The binder covers an exposed β-strand, the helix beside it and the nearby N-terminus of its target, a PAS domain-containing protein from Brevundimonas. It is a 64-residue minibinder whose second strand pairs with that target strand, while its first strand and third helix add contacts of their own. All structures and changes in binding described here come from computation, and none has been measured.

Target sequence: MFHADTHLLIDHWTRLSRRPGVVADVPDRNSFHPDALGLRLPRLFMAEVAADGCSLRTTGSWIESFHGTSLSRRPLTTLWRDSSQAMVTAAVTQSVREARPVVIKAAIGLSGDLIEVTLAPLRSASGLIDRIVGLYAPLSTLAFGDGDSRLLSGRICIGVGHSGRAPLSLAAVDGRRIA

Starting binder sequence: SWKQMNKEEFIEFIKKFMEENGLRKTADKLEKRLKSSSDDFRITINEDSTLEYLLEDVIDLFVD

Here is the predicted structure of the unmutated complex.
């Protein structure tokens, strides 16, 4: 179903979410140790969710090489084509609201090579679910061009595992029943 | 444009889509697989996807 590295992140996150003392199935950021991802660390990022959007805080060196630029403090959506940015915003919202990992199946720029981008929610010291850990998992070996900038194009986004924060209102109010 | 669906909505959507494209047997297999799983999910798809891309992505997600 998913790339092995996508499964590894999801399984690791899920294991942390089941530990005693975890609130609403979302692990504390401080319990997430990036070195558990081993050789995948260069493809890992951390983002912060705030009122003005989701911005990158730390970004693995592979991801910066892949996009061809430094990514510190960049809004996450700017790594995606304009047509995919609403989907990425919705994916972050879904991950936080549903307290679950979200996997985005995407294509890379003009080449159309496939990549999975996984988002998983983490709780900051404030107690808010306002951190995202993410992973890039390319489905094939990529040829990097020096200095090339690549944008991602979303194809499918799916939330995985159980939802820890189900909506409480009737479906007729949730917009799934908008006529 | 993007369409978000729960599991039940997705089953109805993909079954209709596959049947309209001559893939009834595949739609029946996929429906059985999804209904046999207790997993709850929400999926977002691009409504403007081509037949090949949508089928490729759905088969990759749900069919081994």
């Amino acid at each position: 179903m998913f790339h092995a590295d996508t499964h590894l992140l999801i399984d690791h996150w899920t294991r942390l979410s089941r530990r005693p003392g975890v609130v609403a199935d979302v692990p504390d950021r401080n319990s997430f140790h990036p070195d558990a991802l081993g050789l995948r660390l260069p493809r890992l990022f951390m983002a912060e969710v705030a009122a003005d959007g989701c911005s990158l805080r730390t970004t693995g060196s592979w991801i910066e090489s892949f996009h061809g630029t430094s990514l510190s403090r960049r809004p996450l959506t700017t790594l995606w084509r304009d047509s995919s940015q609403a989907m990425v915003t919705a994916a972050v919202t879904q991950s936080v609201r549903e307290a679950r990992p979200v996997v985005i199946k995407a294509a890379i720029g003009l080449s159309g090579d496939l990549i999975e981008v996984t988002l998983a929610p983490l709780r900051s010291a404030s107690g808010l679910i306002d951190r995202i850990v993410g992973l890039y998992a390319p489905l094939s070996t990529l040829a990097f061009g020096d200095g090339d900038s690549r944008l991602l194009s979303g194809r499918i986004c799916i939330g995985v595992g159980h939802s820890g924060r189900a909506p409480l209102s009737l479906a007729a109010v949730d917009g799934r029943r908008i006529a | 444009s993007w369409k978000q669906m729960n599991k039940e909505e997705f089953i109805e959507f993909i079954k209709k889509f596959m049947e309209e494209n001559g893939l009834r047997k595949t739609a029946d297999k996929l429906e059985k697989r999804l209904k046999s799983s207790s997993d709850d999910f929400r999926i977002t798809i691009n409504e403007d996807s081509t037949l090949e891309y949508l089928l490729e992505d759905v088969i990759d997600l749900f069919v081994d």

Each mutant is compared with the parent sequence, meaning the best design up to that point. The first has lysine in place of Gln4, a residue of the binder's first strand that only grazes target Gln94. The mutation is computed to be unfavorable and is dropped. No reliable model of the complex emerges, and so faint an original contact does little to explain the loss.

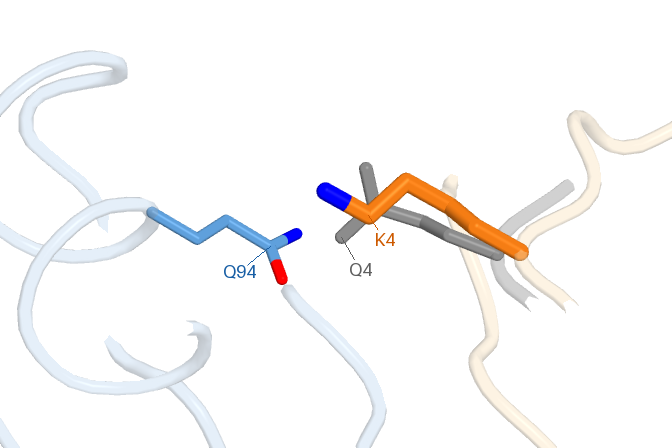
Lysine in place of binder Gln4 near target Gln94, with the old side chain gray, the new one orange and target residues blue. The close-ups each come from a single predicted structure, whose polar contacts are dashed; only those that persist from model to model count as bonds in the text.

Next comes glycine in place of Leu61, which extends from the binder's third helix to rest against target Phe2, Lys105 and Ile156. This is computed to be strongly unfavorable, so leucine stays. The mutant cannot be placed on the target with confidence. Glycine probably empties a hydrophobic contact and may also loosen the helix.

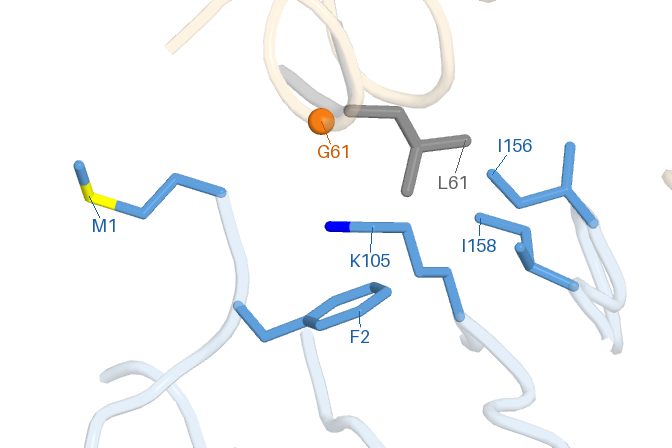
Glycine in place of binder Leu61, with target Phe2, Lys105 and Ile156.

A double mutant has serine in place of Asp40 and leucine in place of Ile43. Binder Asp40, in a loop, hydrogen-bonds through its backbone to target Arg100, while Ile43, in the second strand, lies against target Ile156 and Ile158. The pair is computed to be strongly unfavorable and is discarded. Its binding geometry is uncertain. Leucine may suit the strand less well than β-branched isoleucine, but the two mutations cannot be judged separately.

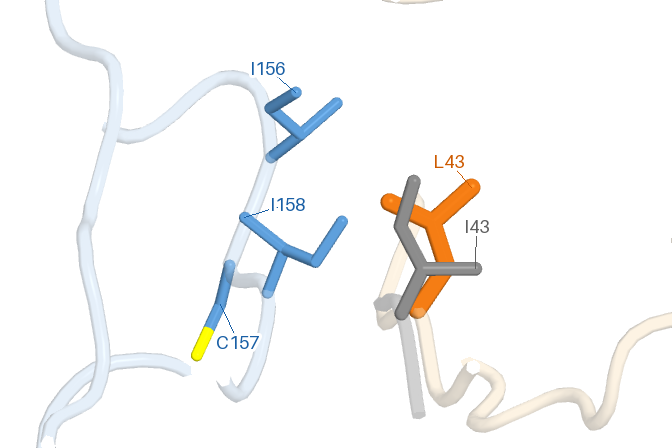
Leucine in place of binder Ile43, with target Ile156, Cys157 and Ile158.

Isoleucine in place of Thr44 alters a second-strand residue whose backbone pairs with that of target Cys157. The change is computed to be favorable, and this mutant becomes the parent sequence. The binder shifts, keeping the backbone hydrogen bond, and the new side chain meets target Ala90, Ala91 and Cys157. Isoleucine retains threonine's β-branching without the hydroxyl, which likely suits this nonpolar patch between helix and strand.

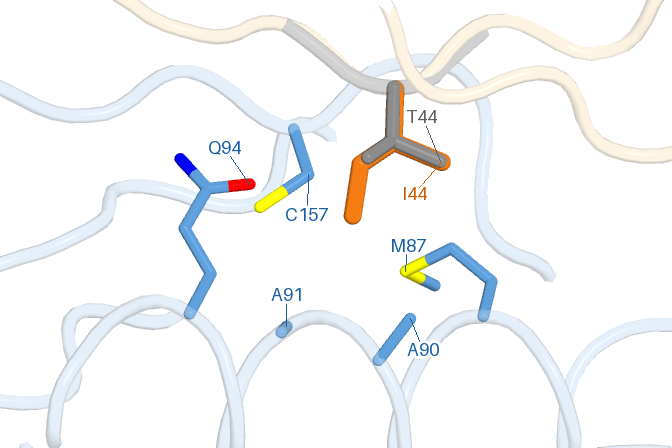
Isoleucine in place of binder Thr44, with target Ala90, Ala91 and Cys157 and the old binder overlaid on the new pose.

In the binder's third helix, aspartate in place of Tyr53 replaces a ring that leans on target Arg155. Computed to be favorable, the mutation joins Ile44 in the parent sequence. The binder moves again, and Asp53 forms a salt bridge with Arg155 while staying in close contact with it. The gain plausibly comes from adding negative charge around an arginine already engaged by binder Glu56 and Asp57.

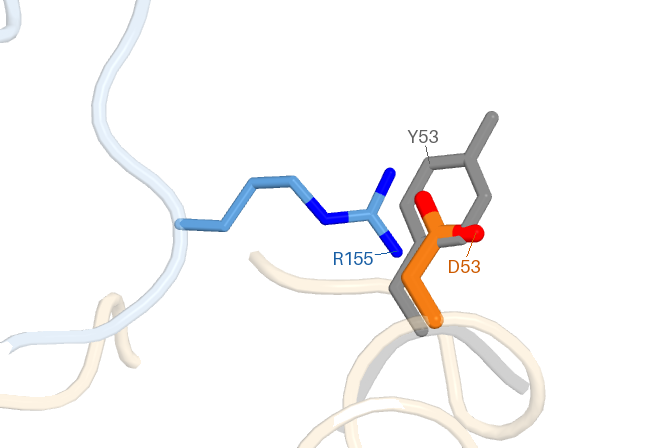
Aspartate in place of binder Tyr53, with target Arg155.

Glycine in place of Ile43 removes the second-strand side chain that touches target Ile156 and Ile158. The effect is computed to be strongly unfavorable, and isoleucine is retained. Glycine only brushes target Cys157 and Ile158. Elsewhere, binder Ile44 reaches target Met87 and binder Trp2 loses target Ser84. Lost hydrophobic packing and a more flexible strand are the likely costs.

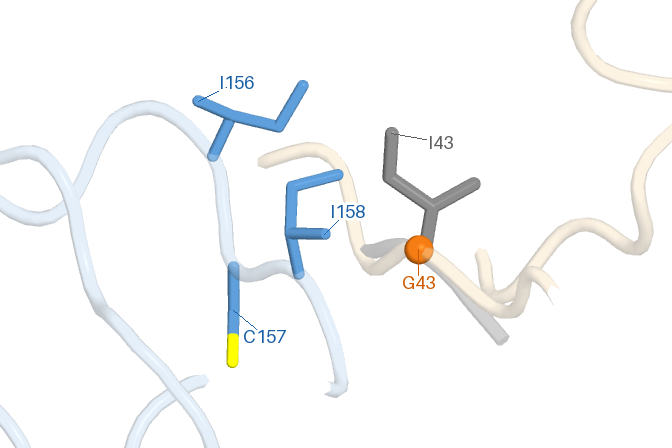
Glycine in place of binder Ile43, with target Ile156, Cys157 and Ile158.

Another mutant combines isoleucine in place of Phe41 with arginine in place of Leu61. In the parent sequence, the loop residue Phe41 sits on target Ile158, and Leu61 touches target Phe2, Lys105, Ile156 and Ile158. Together they are computed to be strongly unfavorable, and neither is kept. Binder Ile41 has no lasting contact. Binder Arg61 gains a backbone hydrogen bond to target Met1 but leaves Lys105 and Ile156. A positive charge may fit poorly on a hydrophobic patch beside a lysine, though either mutation could account for the result.

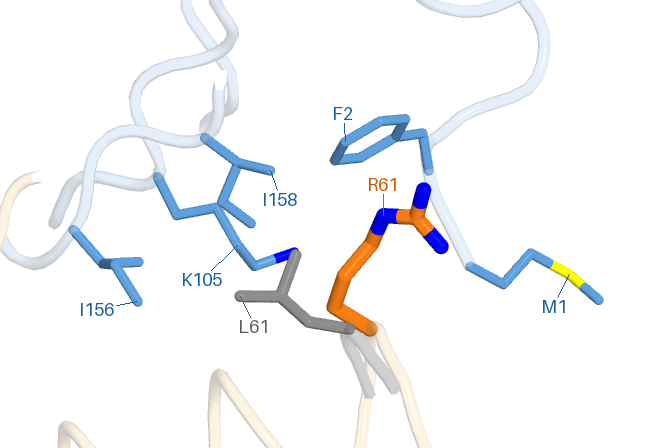
Arginine in place of binder Leu61, with target Met1, Phe2, Lys105, Ile156 and Ile158.

Isoleucine in place of Arg42 changes a second-strand residue that forms a salt bridge with target Glu98 and backbone hydrogen bonds with target Gln94 and Gly159. This mutant is computed to be unfavorable and is set aside. Isoleucine preserves the backbone bonds and touches Gln94 and Glu98, but the salt bridge is gone, which probably explains the setback. Binder Gln4 also loses a hydrogen bond to target Gln94, and binder Ile44 loses target Ala91.

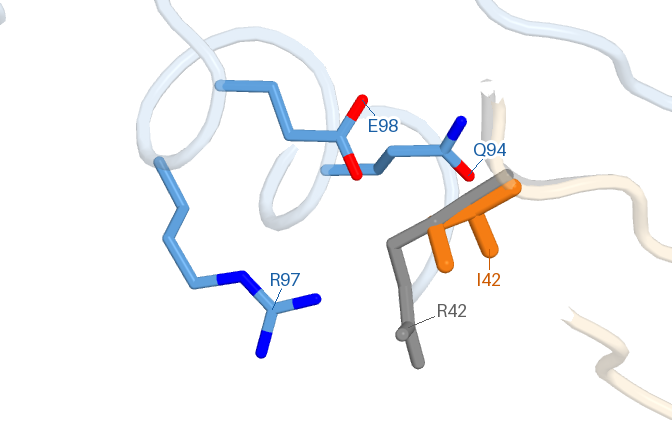
Isoleucine in place of binder Arg42, with target Gln94, Arg97 and Glu98.

Aspartate in place of Ser38 affects a binder loop position with no persistent target contact. It is computed to be roughly neutral, leaving the parent sequence unchanged. Aspartate finds no steady partner either, which would explain why its charge matters so little.

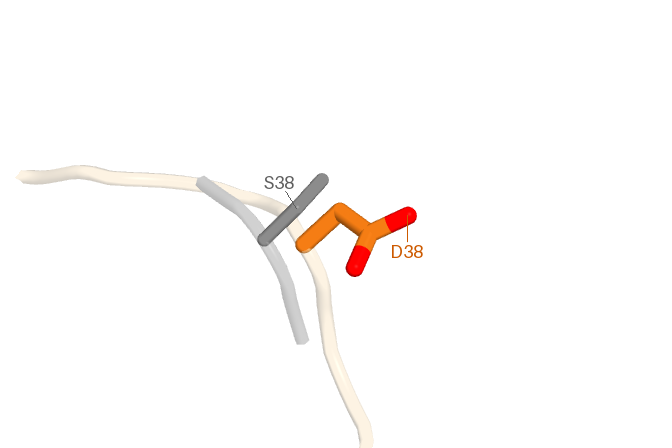
Aspartate in place of binder Ser38, with no target residue near enough to show.

The next mutant has isoleucine in place of Asp60, the third-helix residue that forms a salt bridge with target Lys105. The mutation is computed to be strongly unfavorable, so aspartate remains. In the shifted complex, binder Ile60 and Leu61 make backbone hydrogen bonds to target Met1, while binder Phe41 comes away from target Ile158. The lost charge pair may help hold the binder in position.

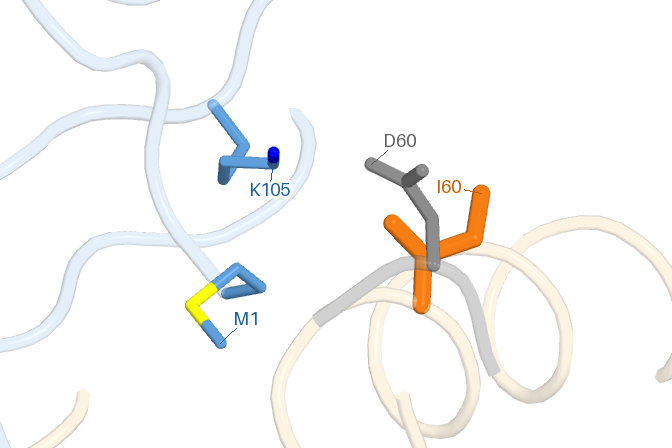
Isoleucine in place of binder Asp60, with target Met1 and Lys105.

Isoleucine in place of Phe41, now on its own, replaces the binder loop's aromatic contact with target Ile158. This is computed to be strongly unfavorable and is not carried forward. Isoleucine still reaches Ile158, but binder Arg42 now lies near the like-charged target Arg100, and binder Trp2 trades target Ser83, Ser84 and Gly154 for Ala86 and Ala90. The same rearrangements accompany the earlier double mutant containing Ile41, suggesting that the ring helps seat the binder and that Arg61 need not have caused that loss.

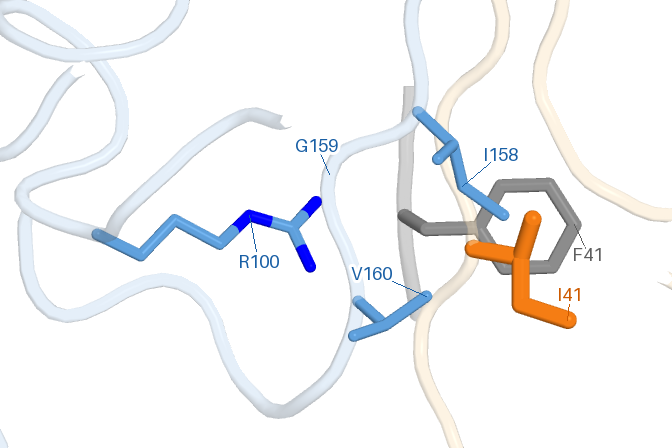
Isoleucine in place of binder Phe41, with target Arg100 and Ile158.

Phenylalanine in place of Trp2 comes paired with leucine in place of Val63. Binder Trp2, in the first strand, hydrogen-bonds to the backbone of target Ser83 and touches Ser84, Met87, Gly154 and Arg155. Binder Val63, in the third helix, has no regular partner on the target. The combination is computed to be favorable, and both mutations enter the parent sequence. Binder Phe2 settles on target Ala86, Met87 and Ala90, while Leu63 stays out of the interface. Binder Asn46 gains hydrogen bonds to the backbone of target Gly154 and Arg155, and binder Ile44 reaches target Met87, although binder Leu61 loses target Ile158. The smaller ring may leave room for longer strand pairing, but neither mutation is tested alone.

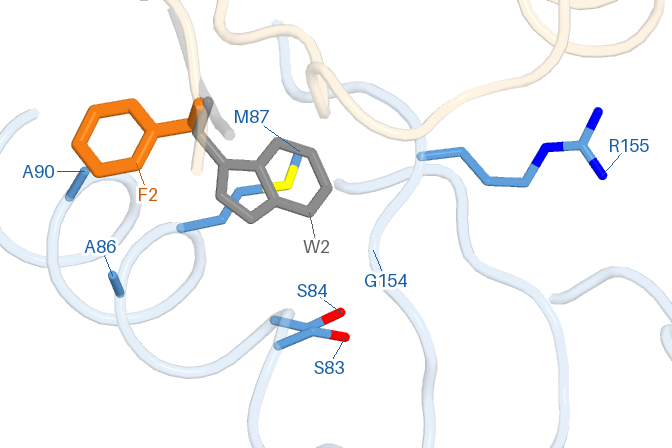
Phenylalanine in place of binder Trp2, with target Ser83, Ala86, Met87, Ala90 and Gly154.

With phenylalanine in place of Leu61, a ring enters the third-helix position facing target Phe2, Lys105 and Ile156. The mutant is computed to be strongly unfavorable, and the parent sequence stands. Phenylalanine keeps those partners and adds target Ile158, which binder Ile43 loses, while binder Asp57 gains a salt bridge to target Lys105. The contacts do not readily explain so large a loss, though the ring may crowd its neighbors.

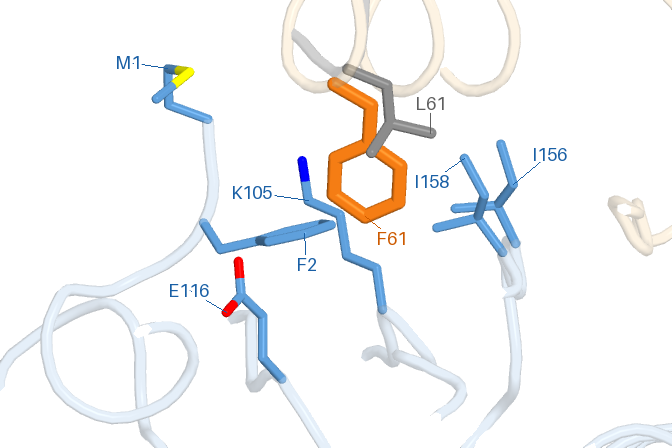
Phenylalanine in place of binder Leu61, with target Phe2, Lys105, Ile156 and Ile158.

Isoleucine in place of Leu61 and tyrosine in place of Phe62 alter adjacent residues of that binder helix. The leucine touches target Phe2, Lys105 and Ile156, and the phenylalanine touches target Ile158. This pair is computed to be strongly unfavorable and is dropped. Binder Ile61 exchanges target Ile156 for Ile158 and bonds through its backbone to target Met1, while binder Tyr62 stays on Ile158. Binder Ile45 also loses target Ile156. Poorer coverage of Ile156, β-branching in a helix or the added hydroxyl could each contribute.

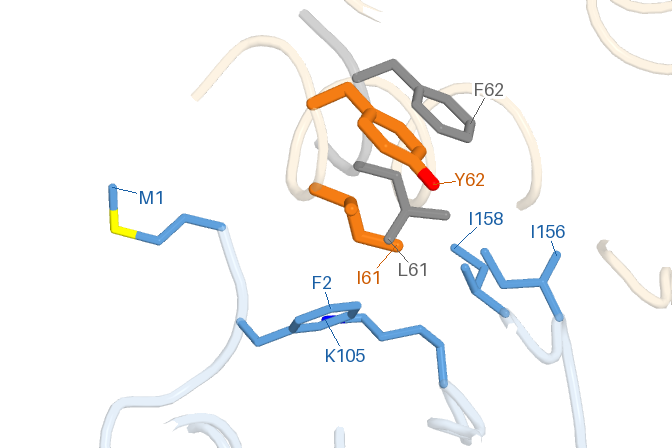
Isoleucine and tyrosine in place of binder Leu61 and Phe62, with target Phe2, Lys105, Ile156 and Ile158.

Another mutant carries phenylalanine in place of Met18 and isoleucine in place of Val58. Met18, in the binder's first helix, makes no sustained target contact, and Val58, in its third, just skims target Ile156. The two are computed to be strongly unfavorable and are not retained. Their target contacts are unchanged and offer no explanation, though larger side chains might strain the binder's own fold.

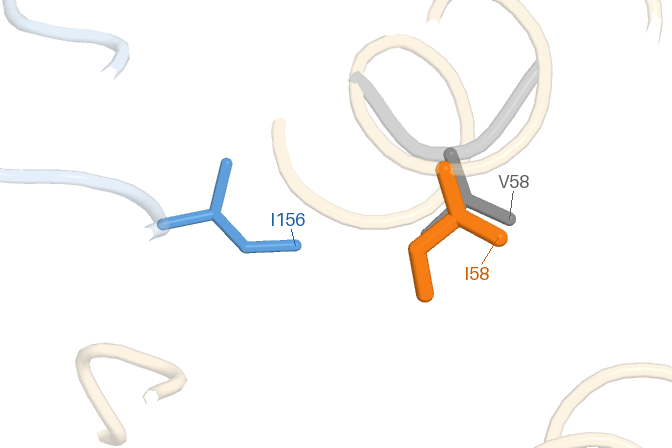
Isoleucine in place of binder Val58, with target Ile156.

The best design overall carries phenylalanine in place of Trp2, isoleucine in place of Thr44, aspartate in place of Tyr53 and leucine in place of Val63. Relative to the start, this set is computed to be strongly favorable, and its interface is modelled with confidence.

Final binder sequence: SFKQMNKEEFIEFIKKFMEENGLRKTADKLEKRLKSSSDDFRIIINEDSTLEDLLEDVIDLFLD

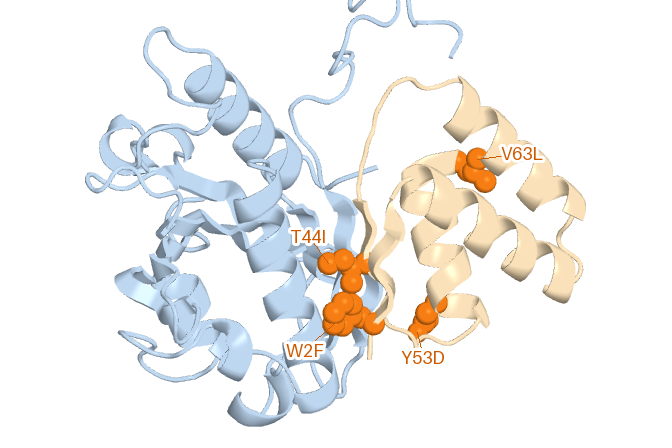
The whole final complex, with the target pale blue, the binder pale orange and side chains that differ from the start as orange spheres.

The predictions favor a binder that pairs its backbone with the target from Arg155 to Gly159 and covers the nonpolar surface on both sides of that strand. On one side, binder Phe41, Ile43, Ile45, Leu61 and Phe62 cover target Ile156 and Ile158. Among the residues tried, position 41 prefers an aromatic ring, 43 isoleucine and 61 leucine. On the other side, binder position 44 favors a hydrophobic, β-branched residue against the target helix. Phenylalanine at binder position 2 fits alongside it, though its benefit is seen only together with Leu63.

Around this center, the predictions favor complementary charges: binder Asp53, with Glu56 and Asp57, facing target Arg155, binder Asp60 facing target Lys105, and binder Arg42 facing target Glu98. They argue against trading the salt bridges at binder positions 42 and 60 for hydrophobic side chains, against glycine at 43 or 61, and against assuming that one large hydrophobic residue can stand in for another at 41 or 61.